# Side-chain swaps in a minibinder against a DUF2383 protein

The starting design was a 74-residue minibinder that laid two helices across a mostly helical face of its target, a DUF2383 domain-containing protein from Alteromonadaceae.

Target sequence: MSNTGKCAIKMFKDLFNQGAELYQTAQQSNQQPQQRACLRVLRAEKLRALRLMEAESNSGHDYALTEQVKDQFQSMLEHYPSIRHVRDFIEIEQRLLASLKENLTSLTPSPLSLNLRTITTRHQQCLEKLSRELASQPDK

Starting binder: MTEEQLKEFFRGRTLRSRDLFNELVAEYKKVKASKKDQKQYKKGLEVFKEDIISMAKNEAGMTDEEVEELGLEI

This is the structural model for those sequences.
């Protein structure tokens, strides 16, 4: 297993752990009940994704991510502390997940690529549903 | 979101996750791979199934009967 292979799993775990921590912190400081509920949903989804990744911890396989996806991961990590509104979190995550999914579907099928694609798709579905809920009640 | 809205949100999430799970099971059954890879595929599906059940019961408030009706089988 190459260092590049371990990078994909590590980058997923780093992003999702940091996102969960940020959402917990933002939830604690947010005074709007609707936004707090959305942040709780986002954190829970990150934790669920991390649980699904545990199935791969001893597989011995990983994927090389394109430099574009790696750059987007790094940019996301750098932007998390400055984001103030739930809609901005959702928008940034949607862009990253779309790029990641495209990269993953171009790879030869394997247990790891299927699992990561599953995590990505499920997370996208959560973000889409949450975005629709926010659009129906924009500020209350 | 109210507590009732959150339960409805997670009910929808559960049904969407069931649909995705069924797609993955169908794909798993078509995979011609080594016994090691097939075991790893199944392990991932088992974890996914357990997570769907947990969300259905703990977040969506679904009964044991409703969860069984989801038909989560590998």
């Amino acid at each position: 297993m190459s260092n590049t292979g371990k990078c994909a799993i590590k980058m997923f775990k780093d992003l999702f752990n940091q996102g969960a921590e940020l959402y917990q912190t933002a939830q604690q400081s947010n005074q709007q009940p609707q936004q707090r509920a959305c942040l709780r949903v986002l954190r829970a989804e990150k934790l669920r994704a991390l649980r699904l990744m545990e199935a791969e911890s001893n597989s011995g396989h990983d994927y090389a991510l394109t430099e574009q996806v790696k750059d987007q991961f790094q940019s996301m990590l750098e932007h998390y502390p400055s984001i103030r509104h739930v809609r901005d979190f959702i928008e940034i995550e949607q862009r990253l997940l779309a790029s990641l999914k495209e990269n993953l579907t171009s790879l030869t099928p394997s247990p790891l690529s299927l699992n990561l694609r599953t995590i990505t798709t499920r997370h996208q579905q959560c973000l889409e549903k949450l975005s629709r809920e926010l659009a129906s009640q924009p500020d209350k | 979101m109210t507590e009732e809205q959150l339960k409805e949100f997670f009910r929808g999430r559960t049904l969407r996750s069931r649909d995705l799970f069924n797609e993955l099971v169908a794909e798993y059954k078509k995979v011609k791979a080594s016994k090691k890879d097939q075991k790893q595929y199944k392990k991932g599906l088992e974890v996914f199934k357990e997570d769907i059940i947990s969300m259905a019961k703990n977040e969506a408030g679904m009964t044991d009967e409703e969860v069984e009706e989801l038909g989560l089988e590998i």

The binder's first helix ran from target Val41 and Glu45 toward Leu114 and Arg117. Its second helix ran from target Pro111, past Ala55 and Leu52, to a basic cluster of Arg48, Arg51 and Arg122.

All structures and effects on binding here were computed, not measured. Each design was built from the best one so far, called the reference, and compared with it.

## Design 1: L6G/R13N/M55R

Before these swaps, binder Leu6 only grazed the target, Arg13 formed a salt bridge with target Glu45, and binder Met55 rested against target Arg48. The variant was predicted to associate far less readily than the reference.

No reliable pose emerged. Glycine may have loosened the first helix, or the new arginine may have been repelled by target Arg48, but the effects could not be separated. The start remained the reference.

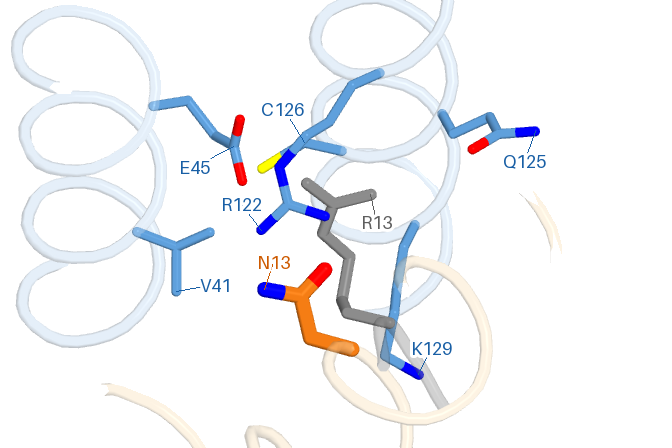
R13N near target Glu45, Arg122 and Cys126, with the old side chain gray, the new one orange and target residues blue. Throughout, dashed lines are the polar contacts of just the one model drawn; a bond that most other predictions lack is treated as absent in the text.

## Design 2: G44N

Binder Gly44, in the second helix, made only glancing contact with target Ala55. Given asparagine there, the binder was expected to bind far better.

Asn44 hydrogen-bonded to target Glu56 and the backbone of Pro111, and lay against Asn115. It probably filled a vacant polar site, tying together two stretches of the target that glycine could not reach. This design became the reference.

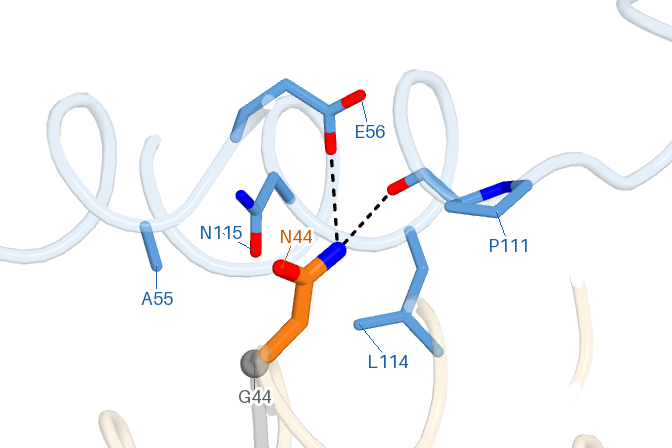
G44N among target Ala55, Glu56, Pro111 and Asn115.

## Design 3: L45Y

The neighboring binder residue, Leu45, had no consistent contact with the target. In the prediction, swapping it for tyrosine left the complex about as stable as before.

Tyr45 found no lasting partner either, so the larger ring apparently had little to offer. The swap was not kept.

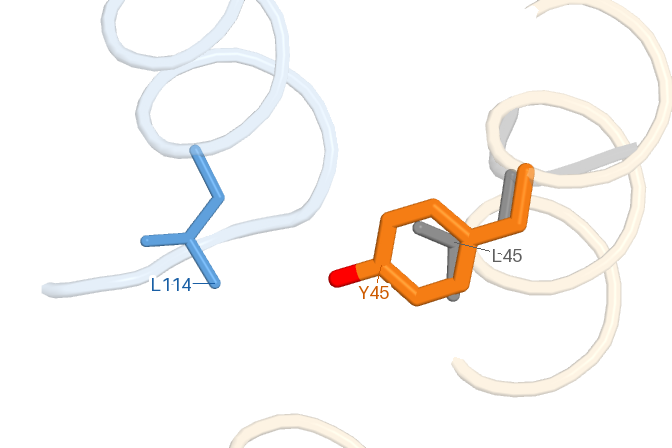
L45Y with target Leu114.

## Design 4: Y41I/N44D/M55H

Binder Tyr41 sat against target Ser110, Pro111 and Leu114. Binder Asn44 linked target Glu56 and Pro111, while binder Met55 leaned on target Arg48. As modelled, this variant associated much less readily than the reference and was dropped.

The binder adopted a different pose, with Ile41 against target Arg40 and its Asp44 and His55 hardly engaged. Aspartate cannot donate hydrogen bonds as asparagine does and would have faced the negative target Glu56. That could have disfavored the old pose, as could losing the tyrosine ring.

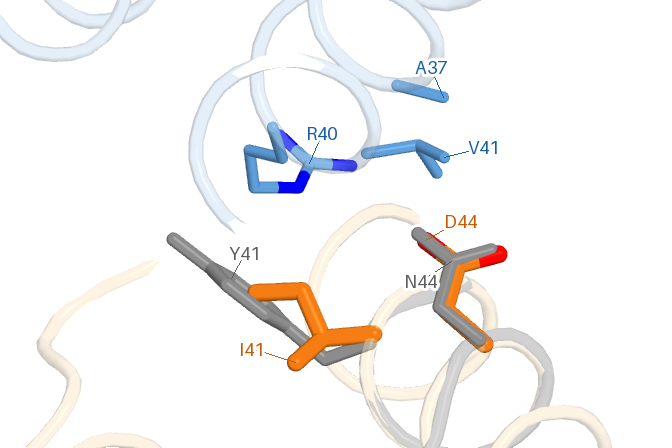
Y41I/N44D near target Ala37, Arg40 and Val41, with the old binder laid onto the new pose.

## Design 5: F9Y/R13W/F48T

Binder Phe9 nestled among target Val41, Lys129, Leu130 and Glu133. Binder Arg13 paired with target Glu45, and binder Phe48 covered target Leu52, Thr118 and Arg122. With these swaps, the binder was predicted to bind far worse.

There was no trustworthy pose to inspect. Two enlarged side chains a helical turn apart may have crowded the interface, though no single swap could be blamed. The reference stood.

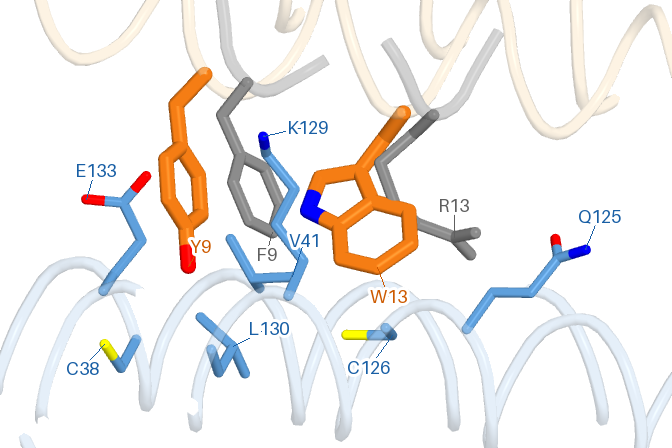
F9Y/R13W near target Val41, Cys126, Lys129 and Leu130.

## Design 6: F10W/R13H/F48Q

Binder Phe10 touched target Val41. Binder Arg13, though paired with target Glu45, sat close to the like charge of Arg122, a target residue that binder Phe48 also touched. The computed outcome was a more stable complex.

Trp10 reached target Ala44 as well as Val41. His13 hydrogen-bonded to target Glu45 and rested on Arg122. Gln48 kept contact with target Leu52 and added hydrogen bonds to Asn115 and Thr118. Broader packing, less charge repulsion and better polar pairing were all plausible contributors. The three swaps joined G44N in the new reference.

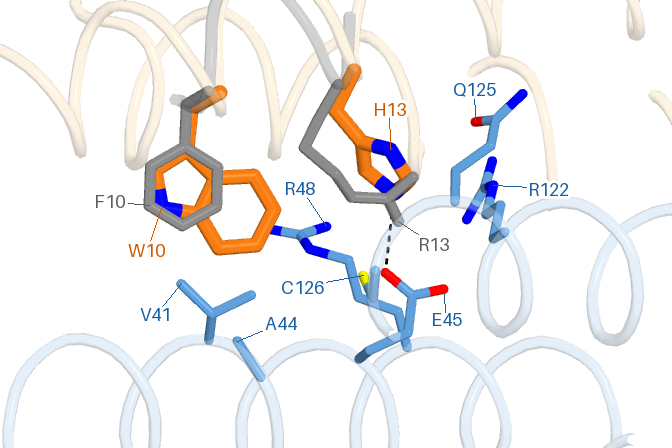
F10W/R13H with target Val41, Ala44, Glu45 and Arg122.

## Design 7: L6V/W10F/A33W

Binder Leu6 skimmed target Ala37, Arg40 and Val41, and binder Trp10 covered target Val41 and Ala44. Ala33, in a binder loop, had no regular partner. The variant was predicted to associate less readily than the reference and was set aside.

Phe10 no longer reached target Ala44, while binder Val6 and Trp33 made only faint contacts. Elsewhere, binder Asp51 lost its salt bridge to target Arg48. The result was consistent with a preference for tryptophan at position 10 but did not isolate it.

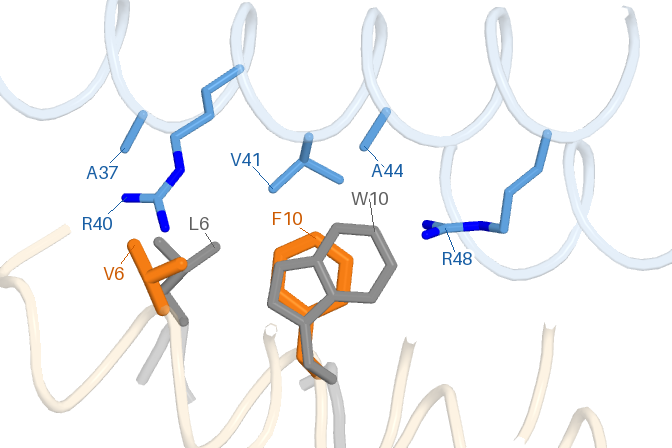
L6V/W10F near target Ala37, Arg40, Val41 and Ala44.

## Design 8: E27Q

Glu27, in the binder's first helix, formed a salt bridge with target Arg117. Given glutamine instead, the binder was expected to bind about as well.

Gln27 hydrogen-bonded to the same arginine, suggesting that a neutral polar partner was enough here. The reference kept its glutamate.

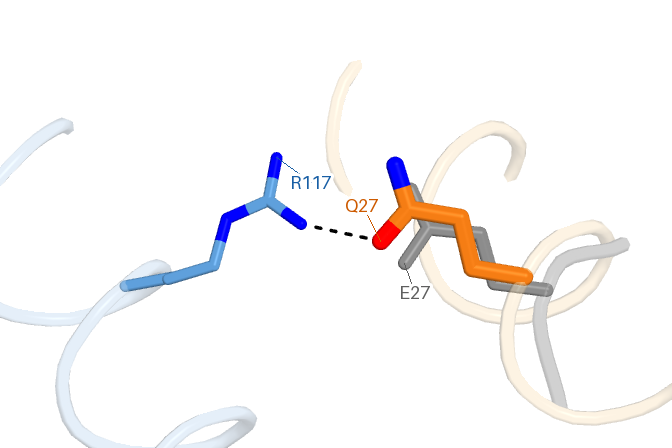
E27Q beside target Arg117.

## Design 9: Q40T/D51R/M55N

Binder Gln40 hydrogen-bonded to the backbone of target Ala55. Binder Asp51 formed salt bridges with target Arg48, Arg51 and Arg122, with binder Met55 alongside. The predicted outcome was a strongly destabilized complex, so none of the swaps was kept.

The binder could not be placed with any certainty. D51R was the natural suspect, since it put a positive charge among arginines, but the other swaps may have contributed.

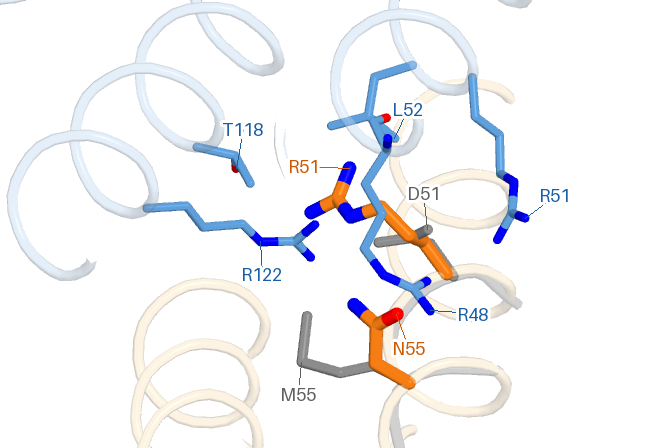
D51R/M55N near target Arg48, Arg51 and Arg122, with the variant laid onto the earlier design's pose.

## Design 10: D37R

Asp37, early in the binder's second helix, hydrogen-bonded to target His61 and touched Pro111. The arginine variant was modelled as associating about as readily as the reference.

Arg37 stayed against target Pro111 and formed a salt bridge with Asp62. This target loop seemed to offer a partner for either charge. The swap was not carried forward.

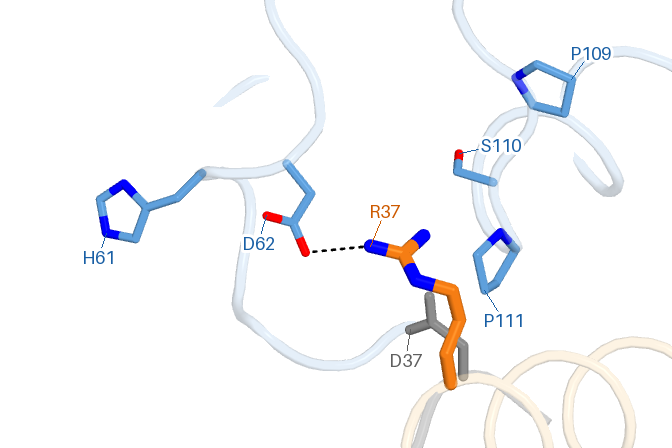
D37R near target His61, Asp62 and Pro111.

## Design 11: M1F

Met1, at the binder's N-terminus, touched target Cys38 and Glu133 and shared a backbone hydrogen bond with Gln34. With phenylalanine there, the binder was predicted to bind worse.

Phe1 kept those partners and added target Ala37, Lys129 and Leu130, so local contacts did not explain the decline. Farther away, binder Asp51 lost its salt bridge and backbone hydrogen bond to target Arg48, perhaps because the ring shifted the binder's seating. Methionine stayed.

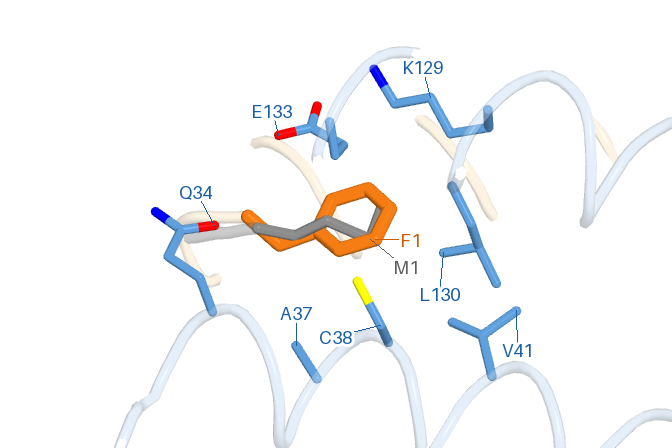
M1F among target Gln34, Ala37, Cys38, Leu130 and Glu133.

## Design 12: E3D/Q40M/D51Y

Binder Glu3 paired with target Arg40, binder Gln40 bonded to the backbone of target Ala55, and binder Asp51 engaged the arginine cluster. Together, the swaps greatly destabilized the computed complex and were discarded.

Asp3 lost its partner, and Met40 retained only contact with target Pro111. Tyr51 lay against target Arg51 and Leu52 but could not replace the salt bridges. Losing that charge pairing was a likely cause, although D51Y was never tried alone.

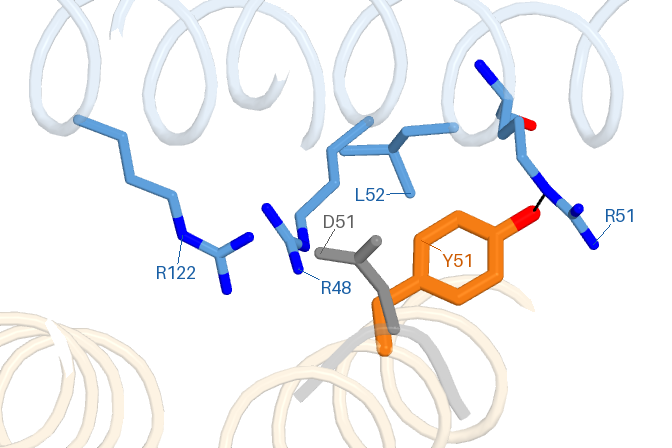
D51Y with target Arg48, Arg51, Leu52 and Arg122.

## Design 13: L24R

Leu24, in the binder's first helix, made a hydrophobic contact with target Leu114. The variant was predicted to associate about as readily as the reference.

Arg24 still touched target Leu114 and gained a hydrogen bond to Thr118, but it also approached the positive Arg117. Binder Gln48 lost its own bond to that threonine. Gains and losses may have cancelled, and leucine was retained.

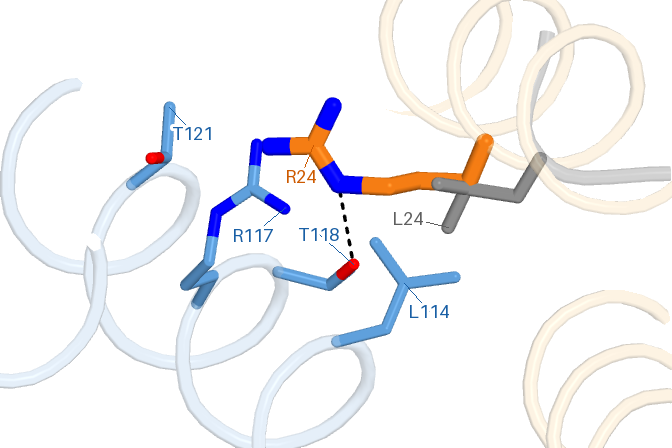
L24R near target Leu114, Arg117 and Thr118.

## Design 14: L45I

In this reference, binder Leu45 rested against target Leu114. Given isoleucine, the binder was expected to bind much as before.

Ile45 made the same contact, so the branching of the side chain seemed to matter little. The reference did not change.

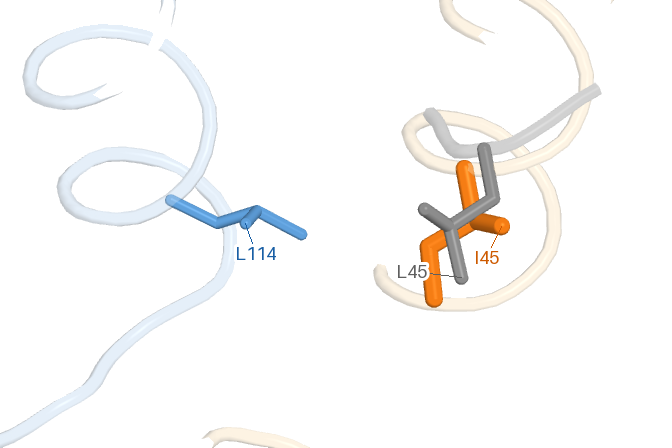
L45I beside target Leu114.

## Design 15: H13Q

Binder His13 hydrogen-bonded to target Glu45 and leaned on Arg122. The swap to glutamine left the predicted stability essentially unchanged.

Gln13 bonded to the backbone of target Arg122 instead. A direct link to target Glu45 therefore appeared replaceable, though histidine stayed in the reference.

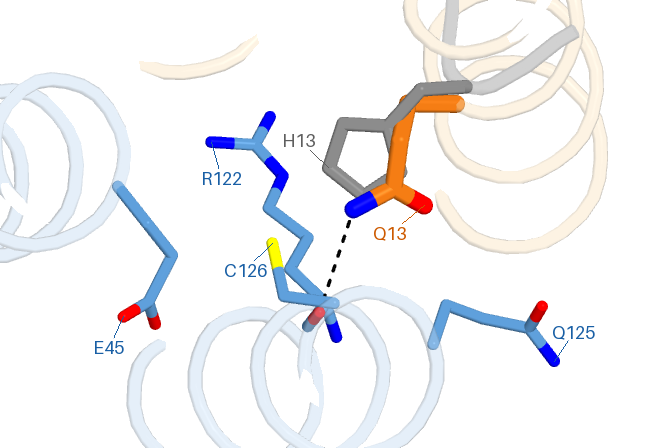
H13Q among target Glu45, Arg122, Gln125 and Cys126.

## Design 16: E3D

Glu3, near the start of the binder's first helix, formed a salt bridge with target Arg40. The aspartate variant was computed to associate about as readily as the reference and was not adopted.

The shorter Asp3 made no persistent contact, so that bridge seemed dispensable. This also pointed to Q40M, D51Y or both as the main trouble in design 12.

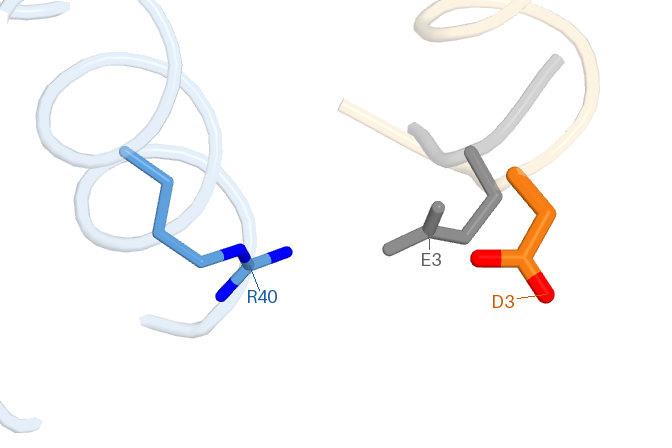
E3D with target Arg40.

## The best design overall

Design 6, carrying F10W/R13H/G44N/F48Q relative to the start, remained the best. Its interface was confidently modelled, and it was predicted to bind far better than the starting design.

Its sequence: MTEEQLKEFWRGHTLRSRDLFNELVAEYKKVKASKKDQKQYKKNLEVQKEDIISMAKNEAGMTDEEVEELGLEI

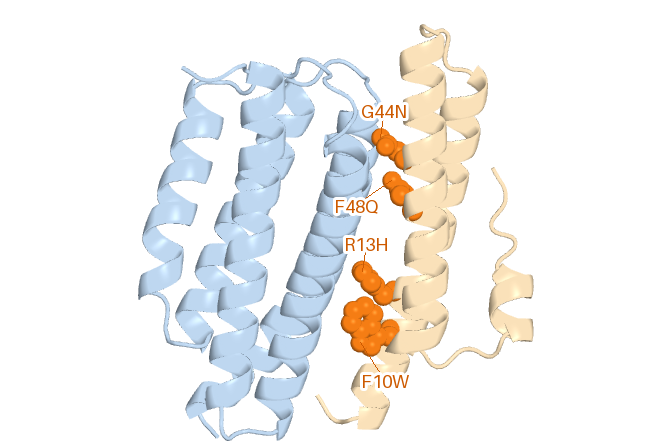
The whole final complex, with the target pale blue, the binder pale orange and the F10W/R13H/G44N/F48Q side chains as orange spheres.

## What this target wants from a binder

The predictions most clearly favored asparagine at binder position 44, where a neutral amide could bond to both target Glu56 and the Pro111 backbone. As a group, they also favored a large aromatic at binder position 10 and polar side chains at 13 and 48, with histidine and glutamine serving about equally at 13.

They supported keeping binder Asp51 against the target's arginine cluster, along with packing from binder Phe9, Tyr41 and Met55 and the hydrogen bond from Gln40, although that evidence came from combined swaps. Binder positions 3, 24, 27, 37 and 45 tolerated the single swaps tried without improving.

The predictions argued against phenylalanine at binder position 1, despite its extra contacts. They also disfavored combinations that removed the acid at 51, placed an acid at 44, put positive charge beside target Arg48, or enlarged binder positions 9 and 13 together.